The target was protease synthase and sporulation negative regulatory protein PAI 1, from Bacillota.

Target sequence: MNIDVLPIGADDVKTLRDLSMRTFSETFRDEYTDEEFDTYFNTSLAEATLQAELTDSESQHFFAVVDGQPVGFLKVNVGRAQTEQELPHGFEVQRIYVLADYQGLGLGKLLFEKALQLATQTDCDYVWLGVWEHNYKAQKFYAKFGFEKFGEHTFVVGDSNDTDWLLRRSVASIREELNK

Starting minibinder sequence: MSEAFQEAANRYLDEFIEENKASPEEAEALRRFARMFMYEIRHSPPEREAQDMAIFKQSLEMLLELLRQ

This is the structural model for those sequences.
């Protein structure tokens, strides 16, 4: 089994869109109807929307590739492309997704480690991310990577109220670990 | 995503449902879609909020059209 992590370029938008639709469908399969998925895929995941993201110089995108097949992806952001602006010199890990049939192979960890490596090649001071307050498994994973909570973001839709934890780790500490 | 954006989006959704005379089933689908949409953009930066609102409005129109085919 041959595993690679390869950059996504502007010519990869159709492949990225297909993979995004598949991972989204797998994640939310029992929560939404076909019409709701179709609407989301043709508005929020339209090719033009993804193309704009791929051409933003402050974002980088990567595939996880198994035996020549893209099966997961990573999106990272700096500067104004970051989804929160509390860390103006931050390096955000925004998206990590792996197709269900390829989960359990350590690909999520591989993509996350790629993000940490990329951050050490920048002048950013922190790597940061958001994680749902009740996603205890992911919180435990990030704590093992030395991430600590530094904030929260609560959002409201209708009568729903959800809170994400904002976690960070210094780039200096990541460099120190990688150089050992 | 700002509190002002969330309030405006929720207000627009309620008005959209009323103005289009959405059935109970149609309204449920529109509200379910709105939760999914808001979750996916929950960390969107303020400079993208105008674009996100436009996509939200377009999405509600597209979903209702699909439900009525």
């Amino acid at each position: 089994m041959n595993i690679d992590v390869l950059p996504i370029g502007a010519d990869d938008v159709k492949t990225l869109r297909d993979l995004s639709m598949r991972t989204f469908s797998e994640t939310f399969r029992d929560e939404y109807t076909d019409e709701e998925f179709d609407t989301y895929f043709n508005t929020s995941l339209a090719e033009a929307t993804l193309q704009a993201e791929l051409t933003d110089s402050e974002s980088q995108h990567f595939f996880a590739v198994v035996d020549g097949q893209p099966v997961g992806f990573l999106k990272v952001n700096v500067g104004r492309a970051q989804t929160e602006q509390e860390l103006p010199h931050g390096f955000e890990v925004q998206r990590i997704y792996v197709l269900a049939d390829y989960q359990g192979l350590g690909l999520g960890k591989l993509l996350f480690e790629k993000a940490l490596q990329l951050a050490t090649q920048t002048d950013c001071d922190y790597v940061w991310l958001g994680v749902w307050e009740h996603n205890y498994k992911a919180q435990k994973f990030y704590a093992k990577f030395g991430f600590e909570k530094f904030g929260e973001h609560t959002f409201v839709v209708g009568d729903s109220n959800d809170t994400d934890w904002l976690l960070r780790r210094s780039v200096a500490s990541i460099r120190e670990e990688l150089n050992k | 995503m700002s509190e002002a954006f969330q309030e405006a989006a929720n207000r627009y959704l309620d008005e959209f449902i009323e103005e289009n005379k959405a059935s109970p089933e149609e309204a449920e689908a529109l509200r379910r879609f709105a939760r999914m949409f808001m979750y996916e953009i929950r960390h969107s930066p303020p400079e993208r909020e105008a674009q996100d609102m436009a996509i939200f409005k377009q999405s509600l129109e597209m979903l209702l059209e699909l439900l009525r085919q």

Every structure and effect on binding described here was predicted by computation, and none was measured.

The first mutant combined F33S, R35I and E40R in the binder's second helix. F33 had packed against the target's E36, T39 and Y40, R35 against its V157, and E40 against its F24 and Y40. The model rated this mutant less likely to bind than the starting design, which remained the baseline. No reliable placement on the target emerged. Trading a phenyl ring for a small serine may have cost packing, but the mutations were not tested separately.

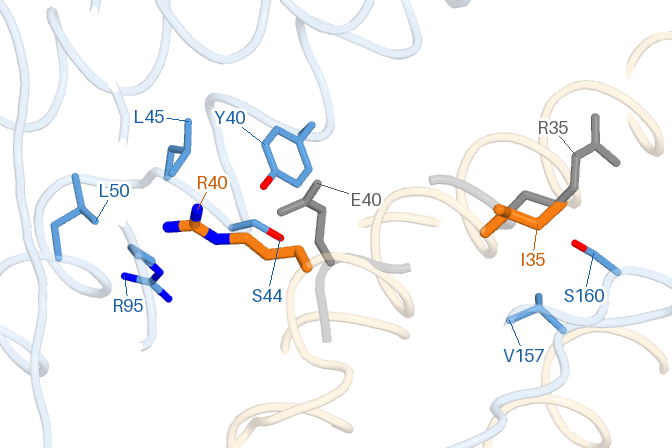
E40R and R35I near target Y40, R95 and V157, with old side chains gray, new ones orange and target residues blue. The close-ups each come from a single predicted structure, whose polar contacts are dashed; some don't hold up in repeat predictions, and the text doesn't count them.

S59T added a methyl group to a serine in the binder's third helix that had touched and hydrogen-bonded to target T43. Predicted binding became far less likely, and the complex could not be modelled with confidence. Threonine retains a hydroxyl, so its branched shape may have been the difficulty this close to the target helix.

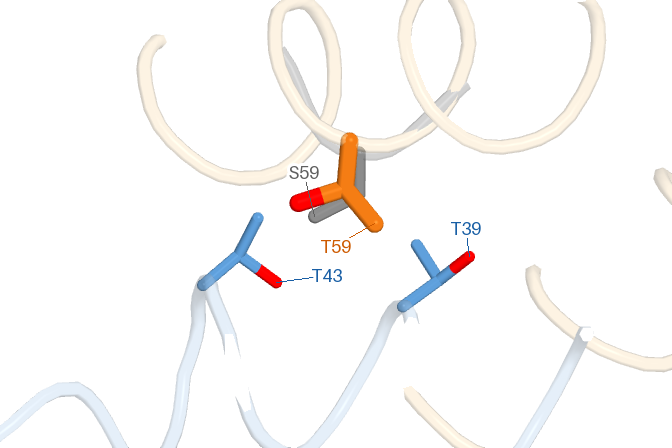
S59T laid onto the baseline pose, with target T39 and T43.

F33Y added a hydroxyl to the second-helix ring that lay against target E36, T39 and Y40. By the model, this mutant was more likely to bind, and it became the baseline. The tyrosine kept the same packing partners, while contacts elsewhere were lost, including the hydrogen bond from binder N10 to the backbone of target G158. A ring with a polar tip plausibly suited this partly polar surface, although no new contact explained the gain.

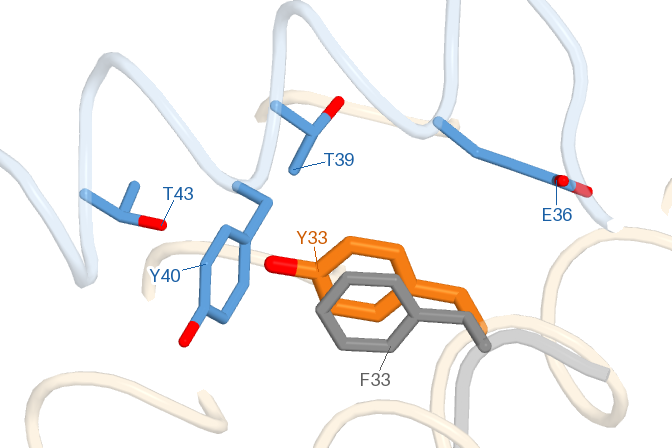
F33Y beside target E36, T39, Y40 and T43.

I41D, P45G and L66K were introduced together. Binder I41, in the second helix, had no consistent partner; P45, in the following loop, had grazed target R80 and Q82; and L66, in the third helix, had grazed target E35, D38 and T39. Binding was predicted to be far more likely, and all three mutations entered the baseline. D41 packed against target Y40 and hydrogen-bonded to target S44, despite lying near the target's negatively charged E53. G45 made no lasting contact, while K66 lay against target E35 and formed a salt bridge with target D38. Replacing little-used hydrophobic groups with complementary polar ones probably helped, though no single mutation could be credited.

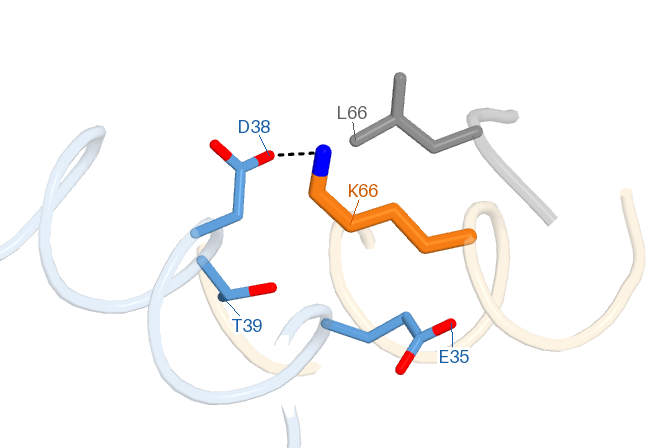
L66K beside target E35, D38 and T39.

The next mutant carried Y33F and L63Q. In the new baseline, binder Y33 donated or accepted a hydrogen bond with target T43 in addition to its packing, and third-helix L63 rested on target E35, E36 and T39. The pair lowered the modelled likelihood of binding. F33 lacked both the hydrogen bond and the contact with target Y40, while Q63 hydrogen-bonded to target T39 but left target E35. The new polar contact apparently did not make up for these losses.

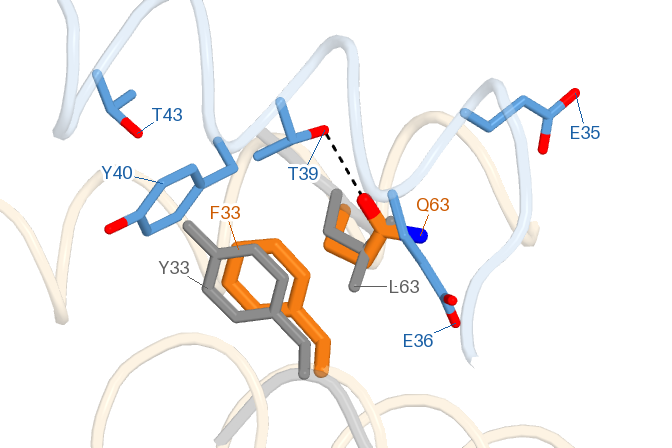
Y33F and L63Q with target E35, E36, T39, Y40 and T43.

M1R, Y33R and I55M altered the binder's N-terminus, whose backbone bonded to target T83, the ring lying on target E36, T39 and Y40, and a third-helix contact with target T43. This combination was far less likely to bind in the model. R1 preserved the backbone bond, and M55 extended to target S44 and T49. R33 still bonded to target T43 and touched target Y40, but lost the ring's other packing. The hydrogen bond alone may have been insufficient at that position, although the other mutations could also have contributed.

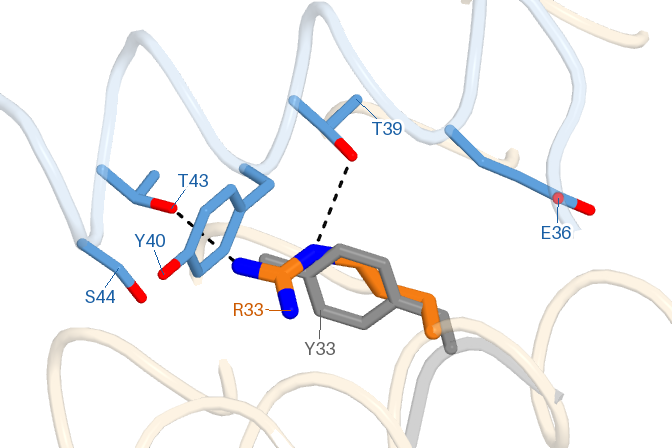
Y33R with target E36, T39, Y40, T43 and S44.

R32F, Y33L and M38W all fell in the second helix. R32 had packed against target Y32 and formed a salt bridge with target E36, Y33 had spanned target E36 to T43, and M38 had touched target V157. The model judged binding less likely. F32 retained only target Y32, L33 only target T39 and Y40, and W38 stayed on target V157. Losing the salt bridge and the tyrosine's hydrogen bond was a likely cause, since hydrocarbon side chains can supply neither.

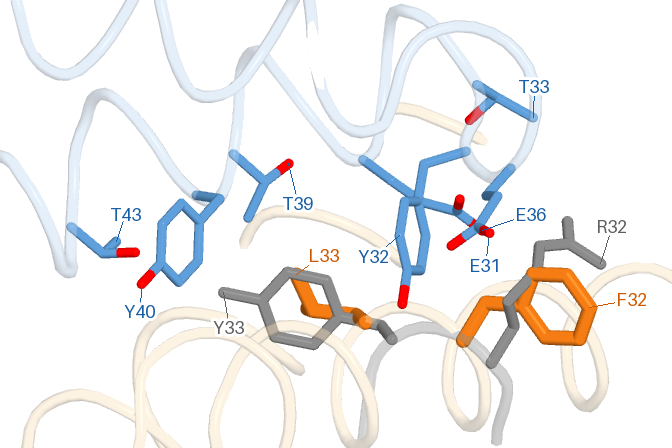
Y33L and R32F with target Y32, E36, T39, Y40 and T43.

R48V replaced a binder loop arginine that had formed a salt bridge with target D56. The predicted likelihood of binding fell sharply. Valine found no stable partner, and although binder D41 gained a salt bridge with target R95, it lost its bond to target S44. The result suggested that the long, positive side chain helped secure the loop to the target.

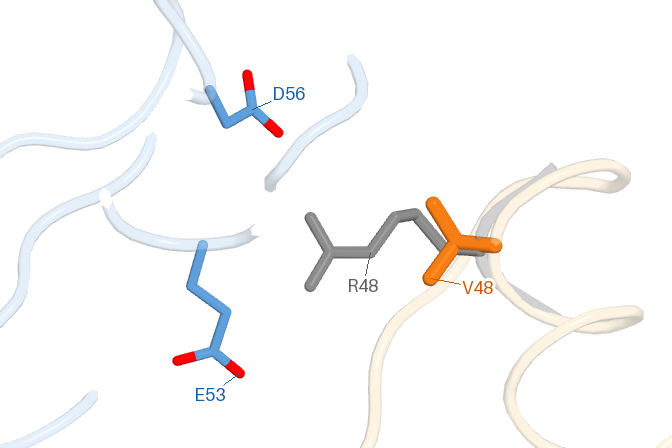
R48V near target E53 and D56.

Another mutant combined M1N, D41S and I55G. The backbone of binder M1 had bonded to target T83, D41 had engaged target Y40 and S44, and I55 had rested on target T43. It was, by the model, far less likely to bind. N1 made a backbone hydrogen bond with target H153 instead, and neither S41 nor G55 kept a steady contact. The shorter residues presumably no longer reached the target, and glycine may also have loosened the third helix.

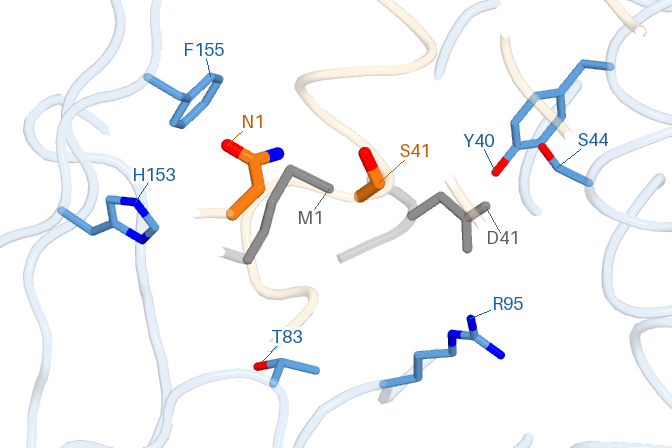
M1N and D41S with target Y40, S44, T83 and H153.

R35V and L63G shortened side chains in separate helices. R35 had touched target V157 and S160 and paired with target D162, while L63 had covered target E35, E36 and T39. Binding came out less likely in the prediction. V35 held only target V157, G63 scarcely reached target T39, and binder Y33 lost its bond to target T43. Both the missing charge pair and the reduced packing could have mattered.

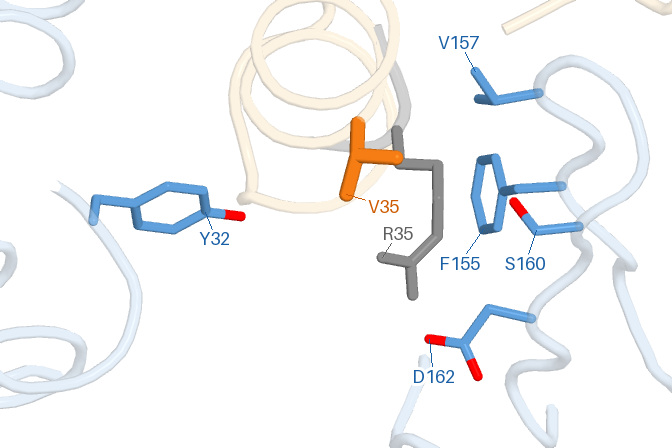
R35V with target V157, S160 and D162.

R35V was then combined with Q6E and M36N. Besides the arginine's link to target D162, these mutations involved first-helix Q6, which had bonded to target H153 and touched target F155, and second-helix M36, which had sat among target F24, Y32 and Y40. The model found the mutant far less likely to bind and gave no dependable arrangement of the complex. A short polar asparagine was plausibly a poor match for the aromatic cluster, but its effect was not isolated.

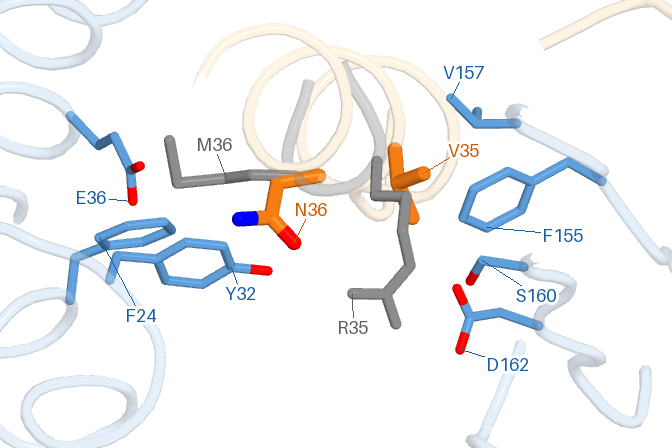
M36N and R35V laid onto the baseline pose, with target F24, Y32, V157 and D162.

M36L changed only the methionine lying among target F24, Y32 and Y40. The modelled likelihood of binding was essentially unchanged, and the baseline kept methionine. Leucine contacted the same rings, suggesting that this site accepted another hydrophobic side chain of similar size and did not require sulfur.

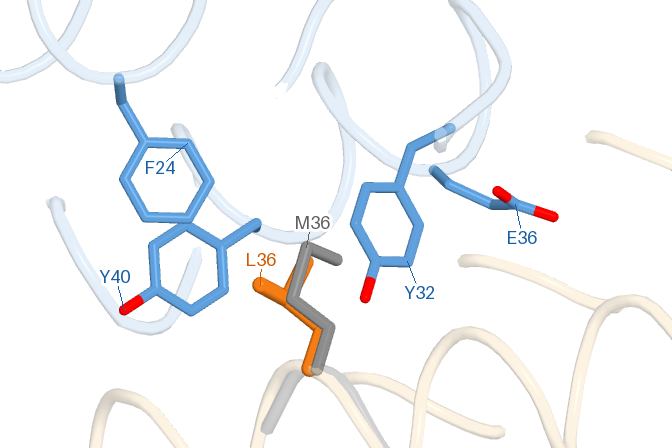
M36L among target F24, Y32, E36 and Y40.

M36W placed a larger residue at the same aromatic site, and was accompanied by M38I at a position that touched target V157. Together they made predicted binding less likely. W36 kept target Y32 and Y40 and reached target F28 and F37, but both it and binder E40 lost target F24. I38 remained on target V157. The indole may have been too bulky to sit as methionine had, although a cost from the branched isoleucine could not be excluded.

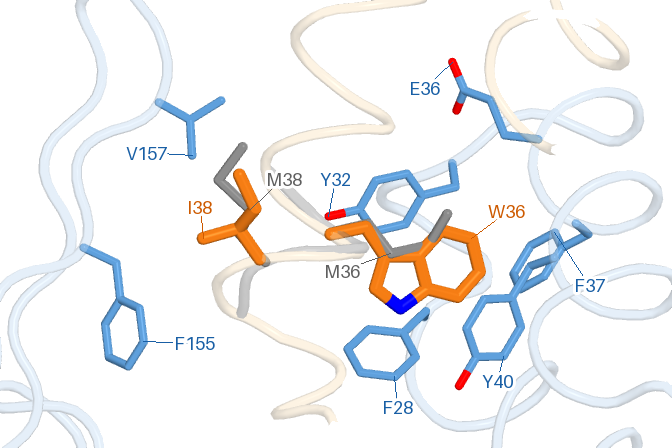
M36W and M38I with target F28, Y32, F37, Y40 and V157.

L63I exchanged the third-helix leucine on target E35, E36 and T39 for its isomer. According to the model, the mutant was less likely to bind. I63 no longer touched target E35, and binder K66 lost its packing against target D38. Because size and hydrophobicity hardly changed, leucine's shape appeared to matter here.

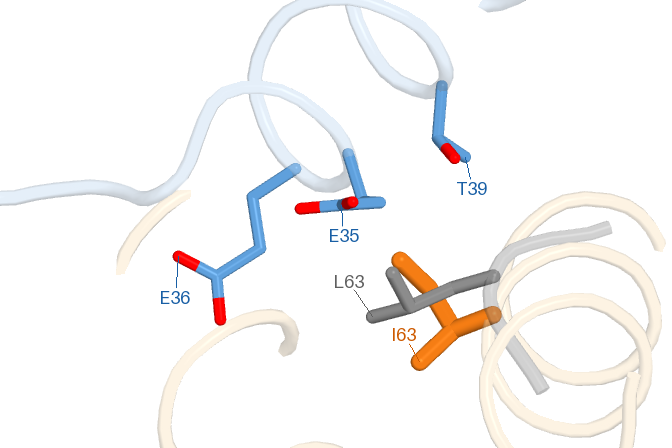
L63I beside target E35, E36 and T39.

N10L and E47S were made together. Binder N10, in the first helix, had hydrogen-bonded to the backbone of target V156, whereas loop residue E47 had no steady contact in this baseline. The predicted likelihood of binding rose, and both mutations were carried forward. L10 packed against target V157, while S47 lay against target R80 and bonded to its backbone through both main chain and side chain. Binder R35 also gained a salt bridge with target E31. The hydrophobic pairing, the closer fit of the loop, or both may have been responsible.

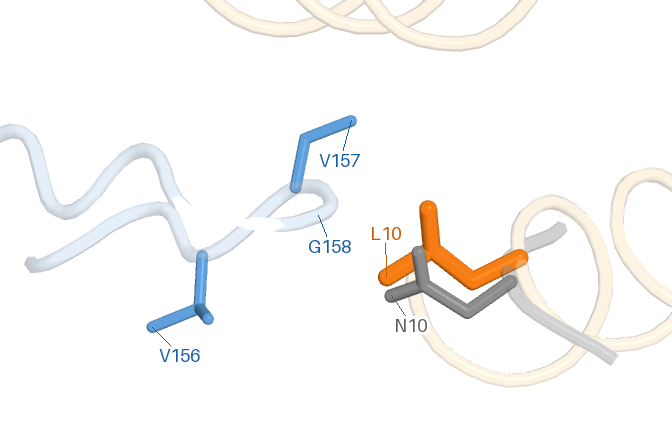
N10L beside target V156, V157 and G158.

R42S, S47E and L63Y were applied to this baseline. Loop residue R42 had formed salt bridges with target E84 and D164 and contacted target T83 and Q94. S47 had held the backbone of target R80, and L63 had lain on target E35, E36 and T39. The model made binding far less likely and could not place the binder reliably. Loss of the arginine's charge pairs was a plausible cause, as were the altered loop contact and the bulk of tyrosine.

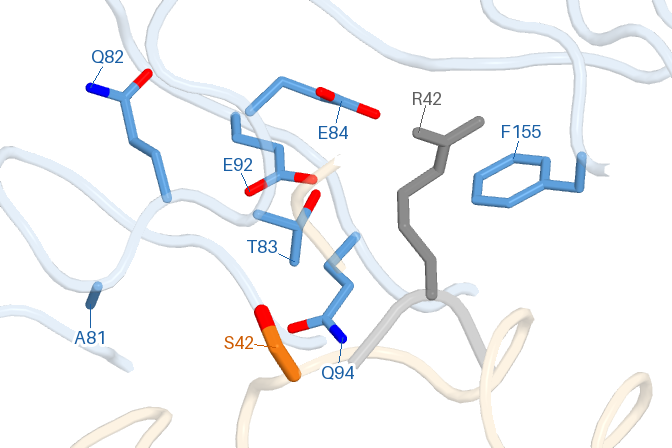
R42S laid onto the baseline pose, with target T83, E84 and Q94.

M38F replaced a second-helix methionine that by then only brushed target F155 and V157. This mutant was predicted to be far less likely to bind. F38 packed against target F155, but the binder shifted, and its R35 lost the bonds to target E31 and Y32. The new ring contact seemed to come at the expense of the wider fit. Size alone was an incomplete explanation, since the earlier mutant containing M38W had suffered less.

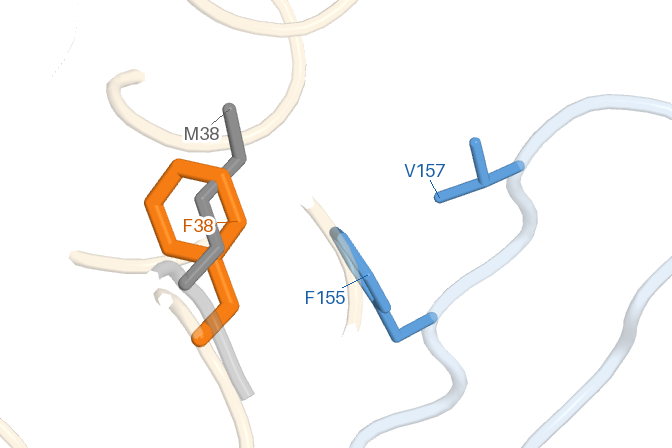
M38F beside target F155 and V157.

M36Q introduced an amide where methionine had contacted target F24, Y32, E36, F37 and Y40. Binding became much less likely by the model, with no trustworthy structure for the complex. Glutamine is close to methionine in length, so its polarity was the probable problem, consistent with the tolerance for leucine and the poor result for the mutant containing asparagine.

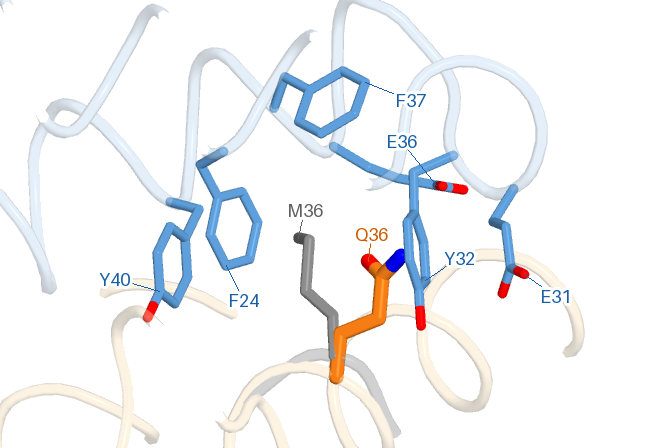
M36Q laid onto the baseline pose, with target F24, Y32, F37 and Y40.

The best design overall carried N10L, F33Y, I41D, P45G, E47S and L66K. By the model it was far more likely to bind than the starting design, and its interface was predicted with confidence.

Final sequence: MSEAFQEAALRYLDEFIEENKASPEEAEALRRYARMFMYEDRHSGPSREAQDMAIFKQSLEMLLEKLRQ

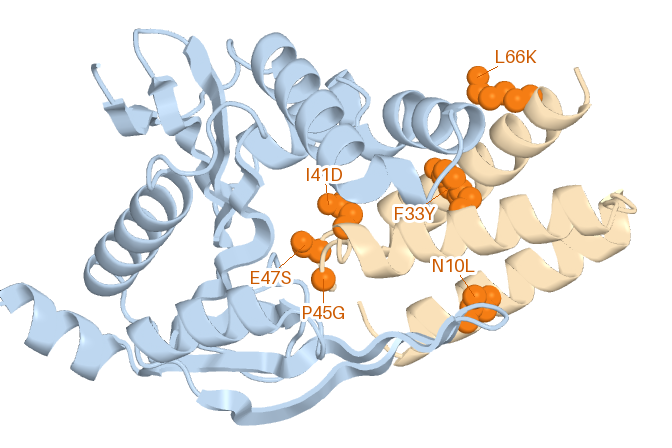
The final complex, with the target pale blue, the binder pale orange and side chains that differ from the start as orange spheres.

The predictions favored a medium-sized hydrophobic residue, methionine or leucine, at binder position 36, set among target F24, Y32 and Y40. Along the target helix from E35 to T43, they favored tyrosine at binder position 33, leucine at 63 and serine over threonine at 59. Around this core, the preferred design met acidic residues with positive side chains: binder R32 with target E36, R35 with target E31 and D162, R42 with target E84 and D164, and K66 with target D38. Arginine was also favored at 48, where it had paired with target D56 in an earlier baseline. Binder L10 on target V157, D41 near target Y40 and R95, and S47 on the backbone of target R80 were supported only as parts of combined changes. The predictions argued against polar or very bulky residues at 36, phenylalanine at 38, beta-branched residues at 59 and 63, and shortening the side chains that formed salt bridges.